# Fitting a helical minibinder to a DUF551 protein

How can a helix cover a surface where oily side chains, charged groups and exposed backbone lie side by side? Burying nonpolar surface is generally favorable, but any polar group buried with it gives up water and needs a new partner. This is the problem posed by a patch of strands and loops on our target, a DUF551 domain-containing protein from Enterocloster.

All structures and binding effects here are computed estimates that only experiments could confirm.

The target sequence: MKKYLEKEKAIDTLARLYERIKREEHDQEAANGVWRAMEAIAALGDAWIPASERLPKKPKENPLYDNKPLEIYLVSVKNTDCVIRAFWNGASFTDGWDKLDVLAWMPLPEPYKEEKE

The starting minibinder, 80 residues long: NVERFMRELLRLRARLKRAERDGDNAAVLETIDDLADFIRRVHRDIRESDSSAEEVYQKRIIALMAENLTKYAASRLRQQ

This is the structural model for those sequences.
């Protein structure tokens, strides 16, 4: 079994537990703890997510561009050796020119920040 | 200005497509260099101009569109 499959299964298991605790047990602190565990597991890997298995969540609205928020992901483009930064609109990835045929995607890391003196 | 940058980008894209159609690898490489300079000029403009938040957002999109063109062109050259 591939390592990516085990991580995704773990996150799915925690998501179901989160929903149960939140809705059925009404324990907000326990639900928050499970949510933090999901975030920690997601942060462990720079794992490609096959587009055939899962797509990113719909973007939040951008006040400057009503119902057109731009989220950027790393994508592996079909029939190329390219990994690019692509825009996600909630339905498809685009490079700003055309809609892309994407094999897999992953979140961008946060920018490195120097400590300011 | 956003509109000026977009016009320059479209011209560079057209030049790149012609060079690739003609199999002119020297022209492709020259166009990649000009795209890199274009990207630097867009980022310099973001830093130095008194652009609105919306204009900065649009300029970042333009720069990323240019970056994608260069990555595709470099990829196609490597696969030859």
């Amino acid at each position: 079994m591939k390592k990516y499959l085990e991580k995704e299964k773990a996150i799915d298991t925690l998501a179901r537990l989160y929903e149960r605790i939140k809705r059925e047990e009404h324990d907000q602190e326990a639900a928050n703890g499970v949510w933090r565990a999901m975030e920690a597991i997601a942060a462990l890997g720079d794992a490609w997510i096959p587009a055939s298995e899962r797509l990113p969540k719909k973007p939040k609205e951008n006040p400057l561009y009503d119902n057109k928020p731009l989220e950027i992901y790393l994508v592996s483009v079909k029939n190329t050796d390219c990994v690019i930064r692509a825009f996600w609109n909630g339905a498809s990835f685009t490079d700003g020119w055309d809609k892309l045929d994407v094999l897999a995607w992953m979140p961008l890391p946060e920018p490195y920040k120097e400590e300011k003196e | 200005n956003v509109e000026r940058f977009m016009r320059e980008l479209l011209r560079l894209r057209a030049r790149l497509k012609r060079a690739e159609r003609d199999g002119d690898n020297a022209a492709v490489l020259e166009t990649i260099d000009d795209l890199a300079d274009f990207i630097r000029r867009v980022h310099r403009d973001i830093r130095e101009s008194d652009s609105s938040a919306e204009e900065v957002y649009q300029k970042r999109i333009i720069a990323l569109m240019a970056e994608n063109l260069t990555k595709y062109a470099a990829s196609r050259l490597r696969q030859q």

The binder meets the target through its first and third helices. Each mutant is compared with the reference, the best design so far, and its replacements are carried forward only if it becomes the new reference.

## The middle of the third helix

What happens with N68V, which swaps an amide in the binder's third helix for a small, branched hydrocarbon?

Result: The mutant is predicted to bind much more weakly. In the reference, binder N68 rests against target I84 and D95 and hydrogen-bonds to the backbone of target R85 and D95. A valine side chain cannot make such bonds, which probably leaves those backbone groups without a partner. The mutant cannot be placed reliably on the target, so its own contacts are unknown.

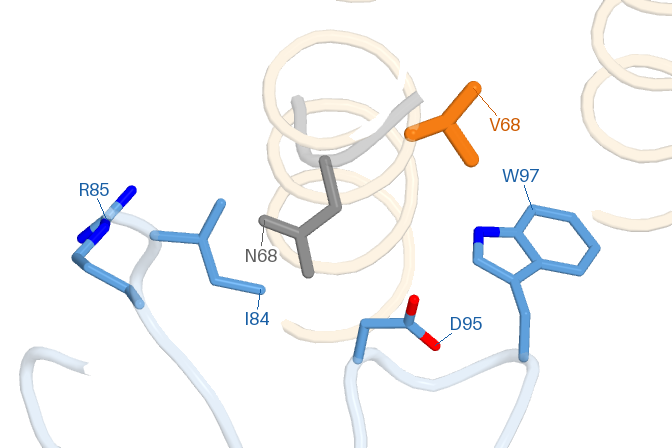
N68V overlaid on the reference pose, with the old side chain in gray, the new one in orange, and target I84, R85, D95 and W97 in blue. Only one of the repeated predictions is pictured each time, with dashes for its possible hydrogen bonds; the description keeps to bonds found in a majority of the models.

How does L9M+I61K+L64M fare, with one replacement in the first helix and two in the third?

Result: Together they are predicted to be harmless, and the reference stays. The methionines keep the leucines' partners: target W97 for binder position 9, and target I72, R85 and F87 for position 64. Binder K61 still touches target F87 but loses target L70, while binder Y57 picks up target P69. Flexible chains seem able to supply similar packing here.

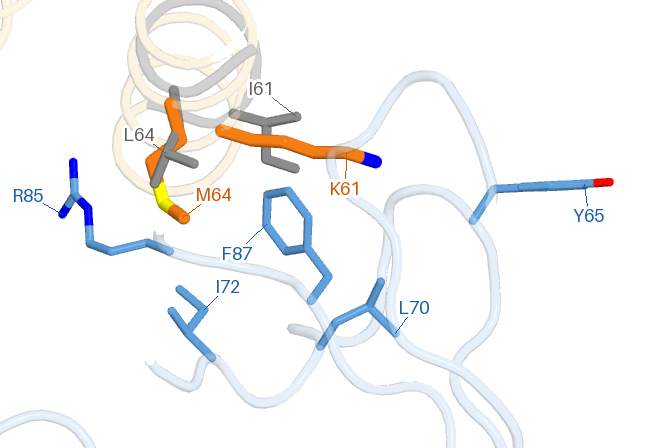
L64M and I61K beside target Y65, L70, I72, R85 and F87.

Back at binder position 68, what does a long, charged side chain do in N68R?

Result: By the model, this mutant is far less likely to bind, and no dependable arrangement of the complex emerges. Arginine can donate hydrogen bonds, but its polar end lies much farther from the helix than asparagine's. Reaching the backbone of target R85 and D95 apparently takes a suitable length as well as polarity.

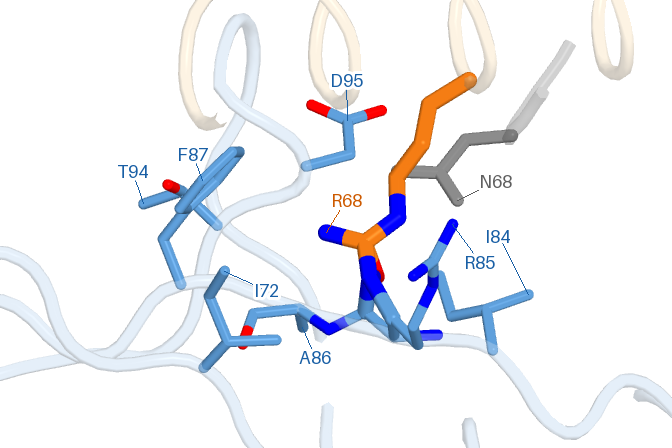
N68R among target I72, I84, R85, F87 and D95.

And what of an aromatic ring at the same position, N68F?

Result: This is a much poorer predicted binder, with an uncertain position on the target. Phenylalanine adds bulk and cannot replace the amide's hydrogen bonds. Taken together, valine, arginine and phenylalanine suggest that this spot calls for a compact polar group matched to the target's backbone.

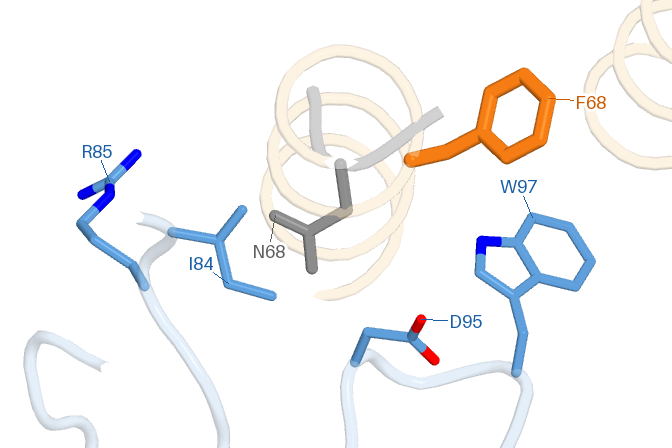
N68F superimposed on the reference pose, near target I84, R85, D95 and W97.

## The first helix and the flanking charges

What follows from R13L, which trades a positive side chain in the first helix for a nonpolar one?

Result: The replacement is predicted to be very harmful. Binder R13 lies against target W97, as do binder M6, L9 and L10. Arginine's long chain and flat, charged tip both suit an indole ring, and leucine may lack the reach or the charge. With no trustworthy model of the mutant complex, that remains an inference.

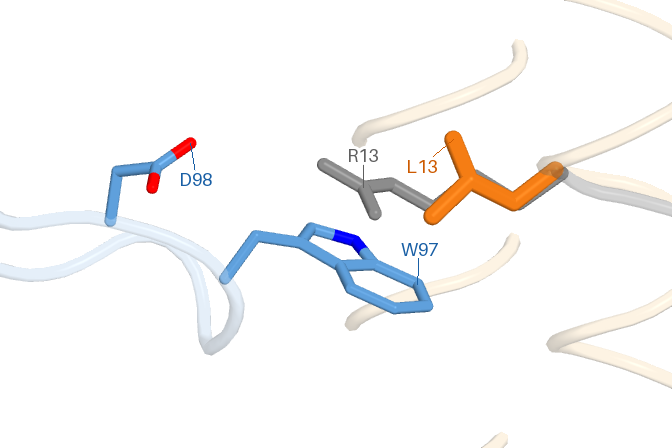
R13L laid over the reference pose, beside target W97 and D98.

Suppose both helices change at once, as in L10D+R13Y+K71I. What then?

Result: The mutant is predicted to bind more weakly, and its placement is unresolved. In the reference, binder L10 and R13 touch target W97, and binder K71 touches target I84. Putting aspartate against an aromatic ring is a plausible cost, but the three effects cannot be separated.

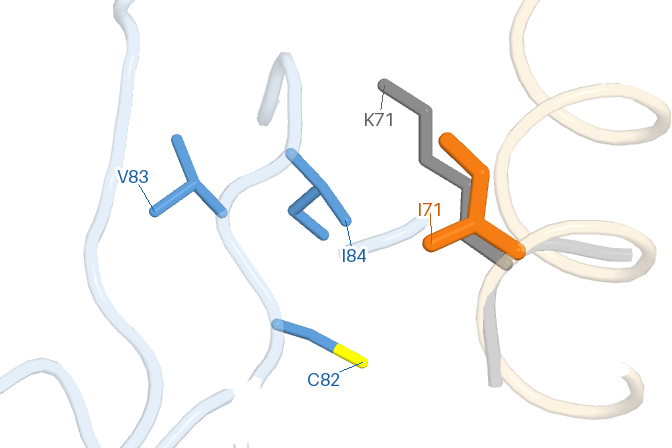
K71I next to target C82, V83 and I84.

Where does L9N+E67K+R78Y, again spanning both helices, leave the design?

Result: It is far less likely to bind, by the model, which finds no convincing way to seat it. Binder E67 normally forms a salt bridge with target R85, and binder R78 with target D81. The mutant reverses the first charge, removes the second, and puts a polar amide where binder L9 meets target W97. Any of these could contribute.

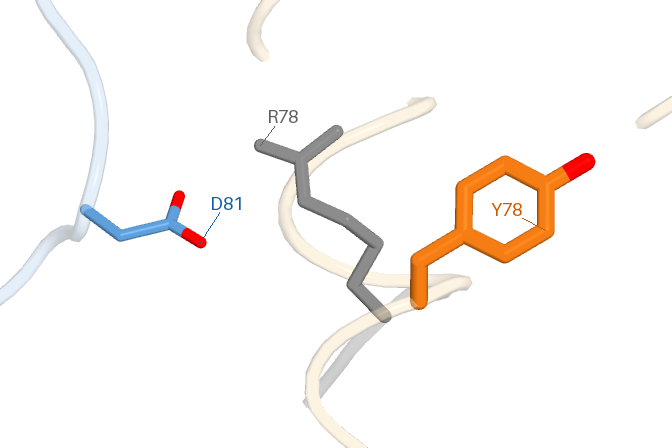
R78Y overlaid on the reference pose, with target D81.

## Along the face of the third helix

What does a ring do near the start of the third helix, in Q58F?

Result: Predicted binding is about the same, so the replacement is not kept. Binder Q58 has no consistent partner, whereas F58 reaches L64 in a target loop. A touch at the rim may bury too little surface to matter.

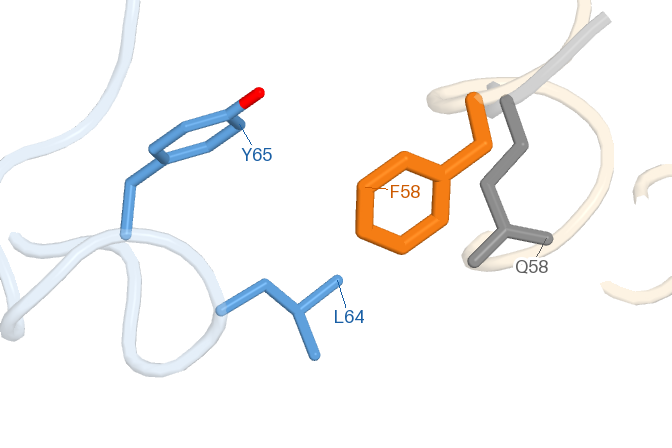
Q58F alongside target L64 and Y65.

How does the same ring fare two turns farther along, in M65F?

Result: The mutant is a poorer predicted binder. Binder M65 lies over target G96 and W97, and its backbone hydrogen-bonds to W97. A rigid ring may follow this loop less easily than a flexible chain, although the mutant's pose is too uncertain to show it.

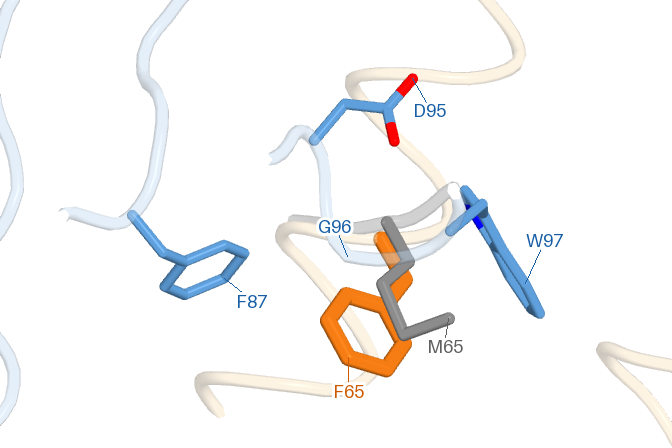
M65F with target F87, D95, G96 and W97.

What is the effect of Y72F, which removes just a hydroxyl from the third helix?

Result: The mutant is predicted to bind much more tightly and becomes the reference. Binder Y72 contacts target C82 and D95 and hydrogen-bonds to D95. F72 gives up that bond, keeps both neighbors, and also meets target V77, I84 and L100, while binder N68 loses its contact with I84. Without the hydroxyl, the ring can probably settle into a nonpolar pocket that is worth more than the hydrogen bond.

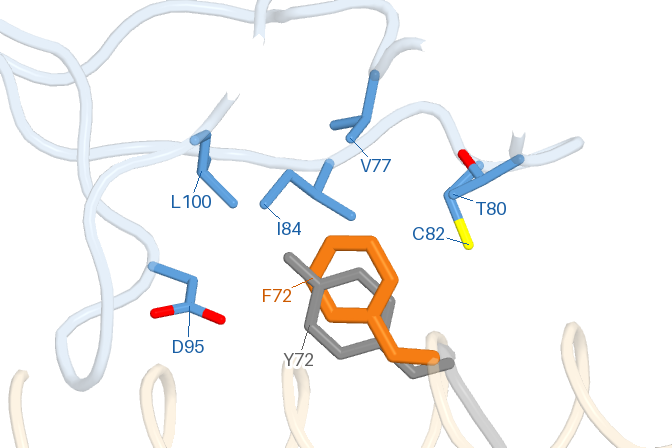
Y72F among target V77, C82, I84, D95 and L100.

With binder F72 in place, what comes of enlarging another third-helix side chain through L64F?

Result: This replacement is predicted to be very harmful. In the current reference, binder L64 sits against target R85 and F87. F64 keeps both and adds target I72, so the contacts alone do not explain the loss. One possibility is that the stiff ring crowds a space that accommodates leucine or methionine.

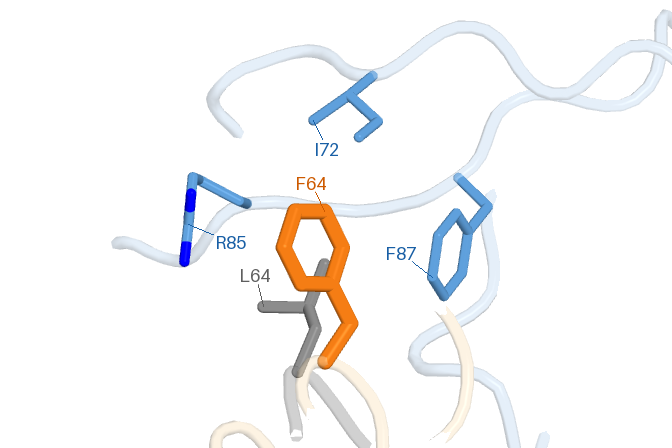
L64F facing target I72, R85 and F87.

What about L64I+M65R+E67D, three replacements within one turn of the helix?

Result: This is a better predicted binder, and all three pass into the new reference. Binder I64 retains target R85 and F87, and the shorter D67 preserves the salt bridge to R85. Binder R65 keeps methionine's contacts with target G96 and W97, including the backbone hydrogen bond. It also reaches target F87 and hydrogen-bonds to the backbone of G96, while binder N68 regains target I84. Arginine's flexible stem and polar tip offer an appealing explanation, but no mutant tests it alone.

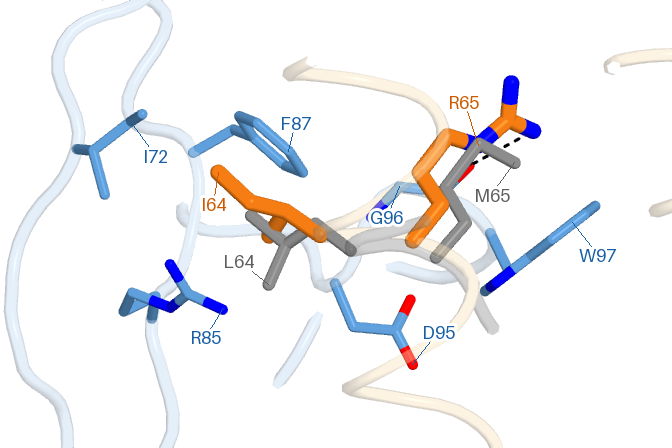
M65R and L64I near target I72, R85, F87, G96 and W97.

## The ends of the third helix

Toward the binder's C terminus, how does S75Y change matters?

Result: It is predicted to be harmless but brings no clear gain, so serine stays. Binder S75 hydrogen-bonds to target D81. Y75 instead bonds to the backbone of target N79 and leans on T80, D81 and C82. The two ways of engaging this loop appear to be worth about the same.

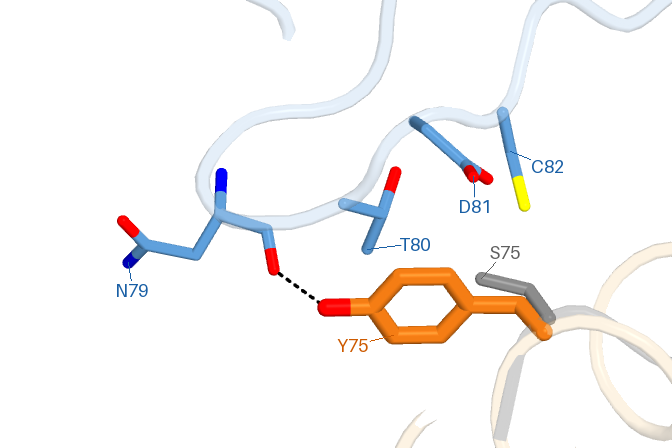
S75Y beside target N79, T80, D81 and C82.

At the other end of the helix, what happens when E54L removes a negative charge?

Result: By the model, the mutant is about as likely to bind as the reference, which stands. Binder E54 touches target Y65 and sits near the similarly charged target D66. Leucine removes that repulsion but finds no lasting partner, and binder Y57 also loses target Y65. The relief and the lost packing may cancel.

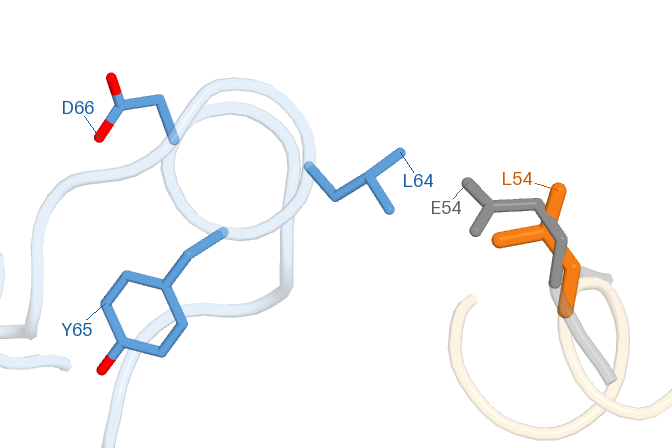
E54L with target L64, Y65 and D66.

And if the charge is reversed, with E54K?

Result: The mutant is predicted to bind more tightly and takes over as the reference. Binder K54 forms a salt bridge with target D66. Nearby, binder Y57 gains a hydrogen bond to target N62 and contact with target L64, and binder I61 meets target Y65. The comparison with leucine suggests that the benefit comes from creating an attraction, which may also draw this loop closer.

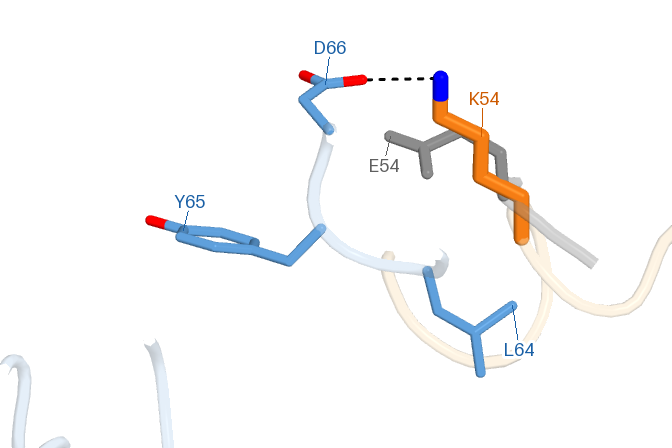
E54K with target L64, Y65 and D66.

One residue earlier, what does the longer side chain of A53M do?

Result: Predicted binding is essentially unchanged, and alanine is retained. Either side chain at binder position 53 only grazes target L64, so the added length seems to find little to cover.

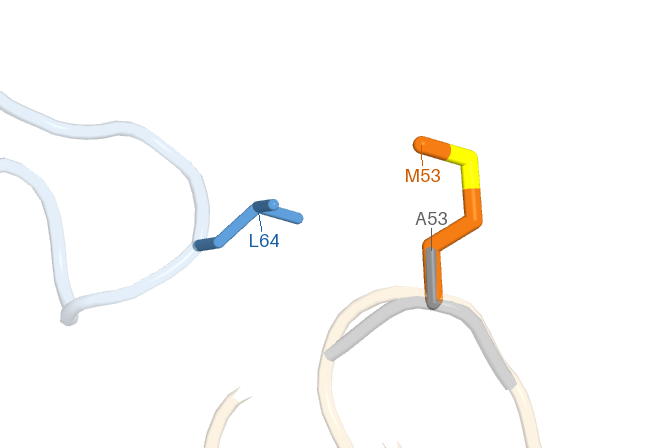
A53M near target L64.

## The first helix at the target's tryptophan

What happens when L9F puts an aromatic ring on the first helix?

Result: The mutant is a much poorer predicted binder and is set aside. Binder F9 touches target W97 just as leucine does, but binder M6 and L69 lose their contacts with that tryptophan, and binder R65 loses its backbone hydrogen bond to it. The ring probably disturbs a shared cradle, one that flexible methionine appears to fit in the earlier triple mutant.

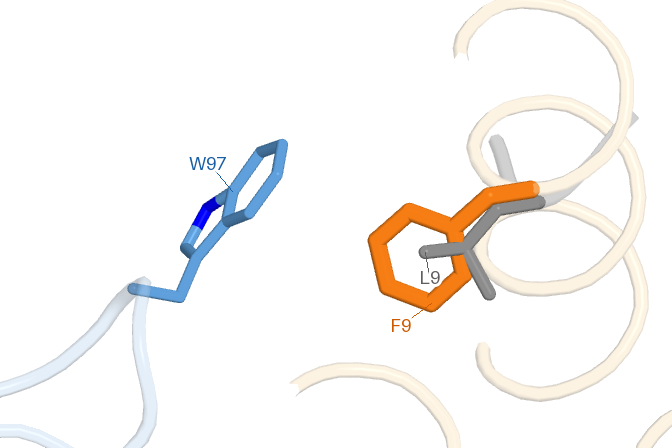
L9F against target W97.

## The interface as a whole

The best design carries E54K+L64I+M65R+E67D+Y72F. It is a far better predicted binder than the starting design, and its interface is modelled with confidence.

Its sequence: NVERFMRELLRLRARLKRAERDGDNAAVLETIDDLADFIRRVHRDIRESDSSAKEVYQKRIIAIRADNLTKFAASRLRQQ

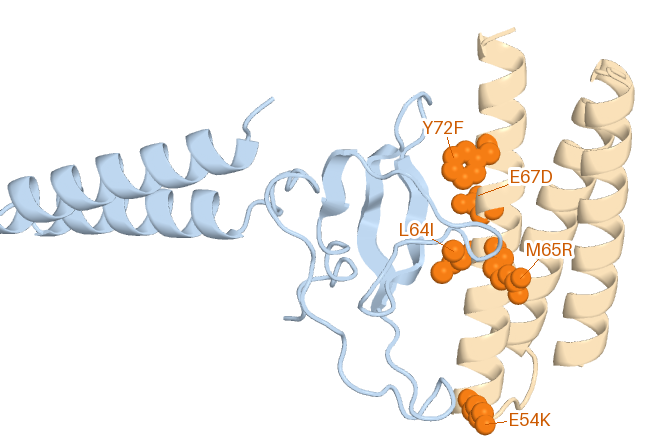
The final complex, with the target in pale blue, the binder in pale orange, and side chains that differ from the start as orange spheres.

What, then, does this target want? At the center, the predictions favor asparagine at binder position 68, bonded to the backbone of target R85 and D95. Beside it they favor phenylalanine at 72, against target V77, C82, I84 and L100. Around target W97, they favor the close fit of binder M6, L9, L10, R13 and L69, with a long, flexible side chain at 65. Binder position 64 suits a nonaromatic hydrophobic residue over target R85 and F87.

Around this core, the favored design matches charges: binder K54 with target D66, an acid at binder 67 with target R85, and binder R78 with target D81. Only the first pairing is tested on its own.

The predictions argue against replacing binder N68, exchanging R13 for leucine, or putting phenylalanine at 9, 64 or 65. Extra bulk at binder 53, 58 or 75 is expected to bring little, even where it adds contacts.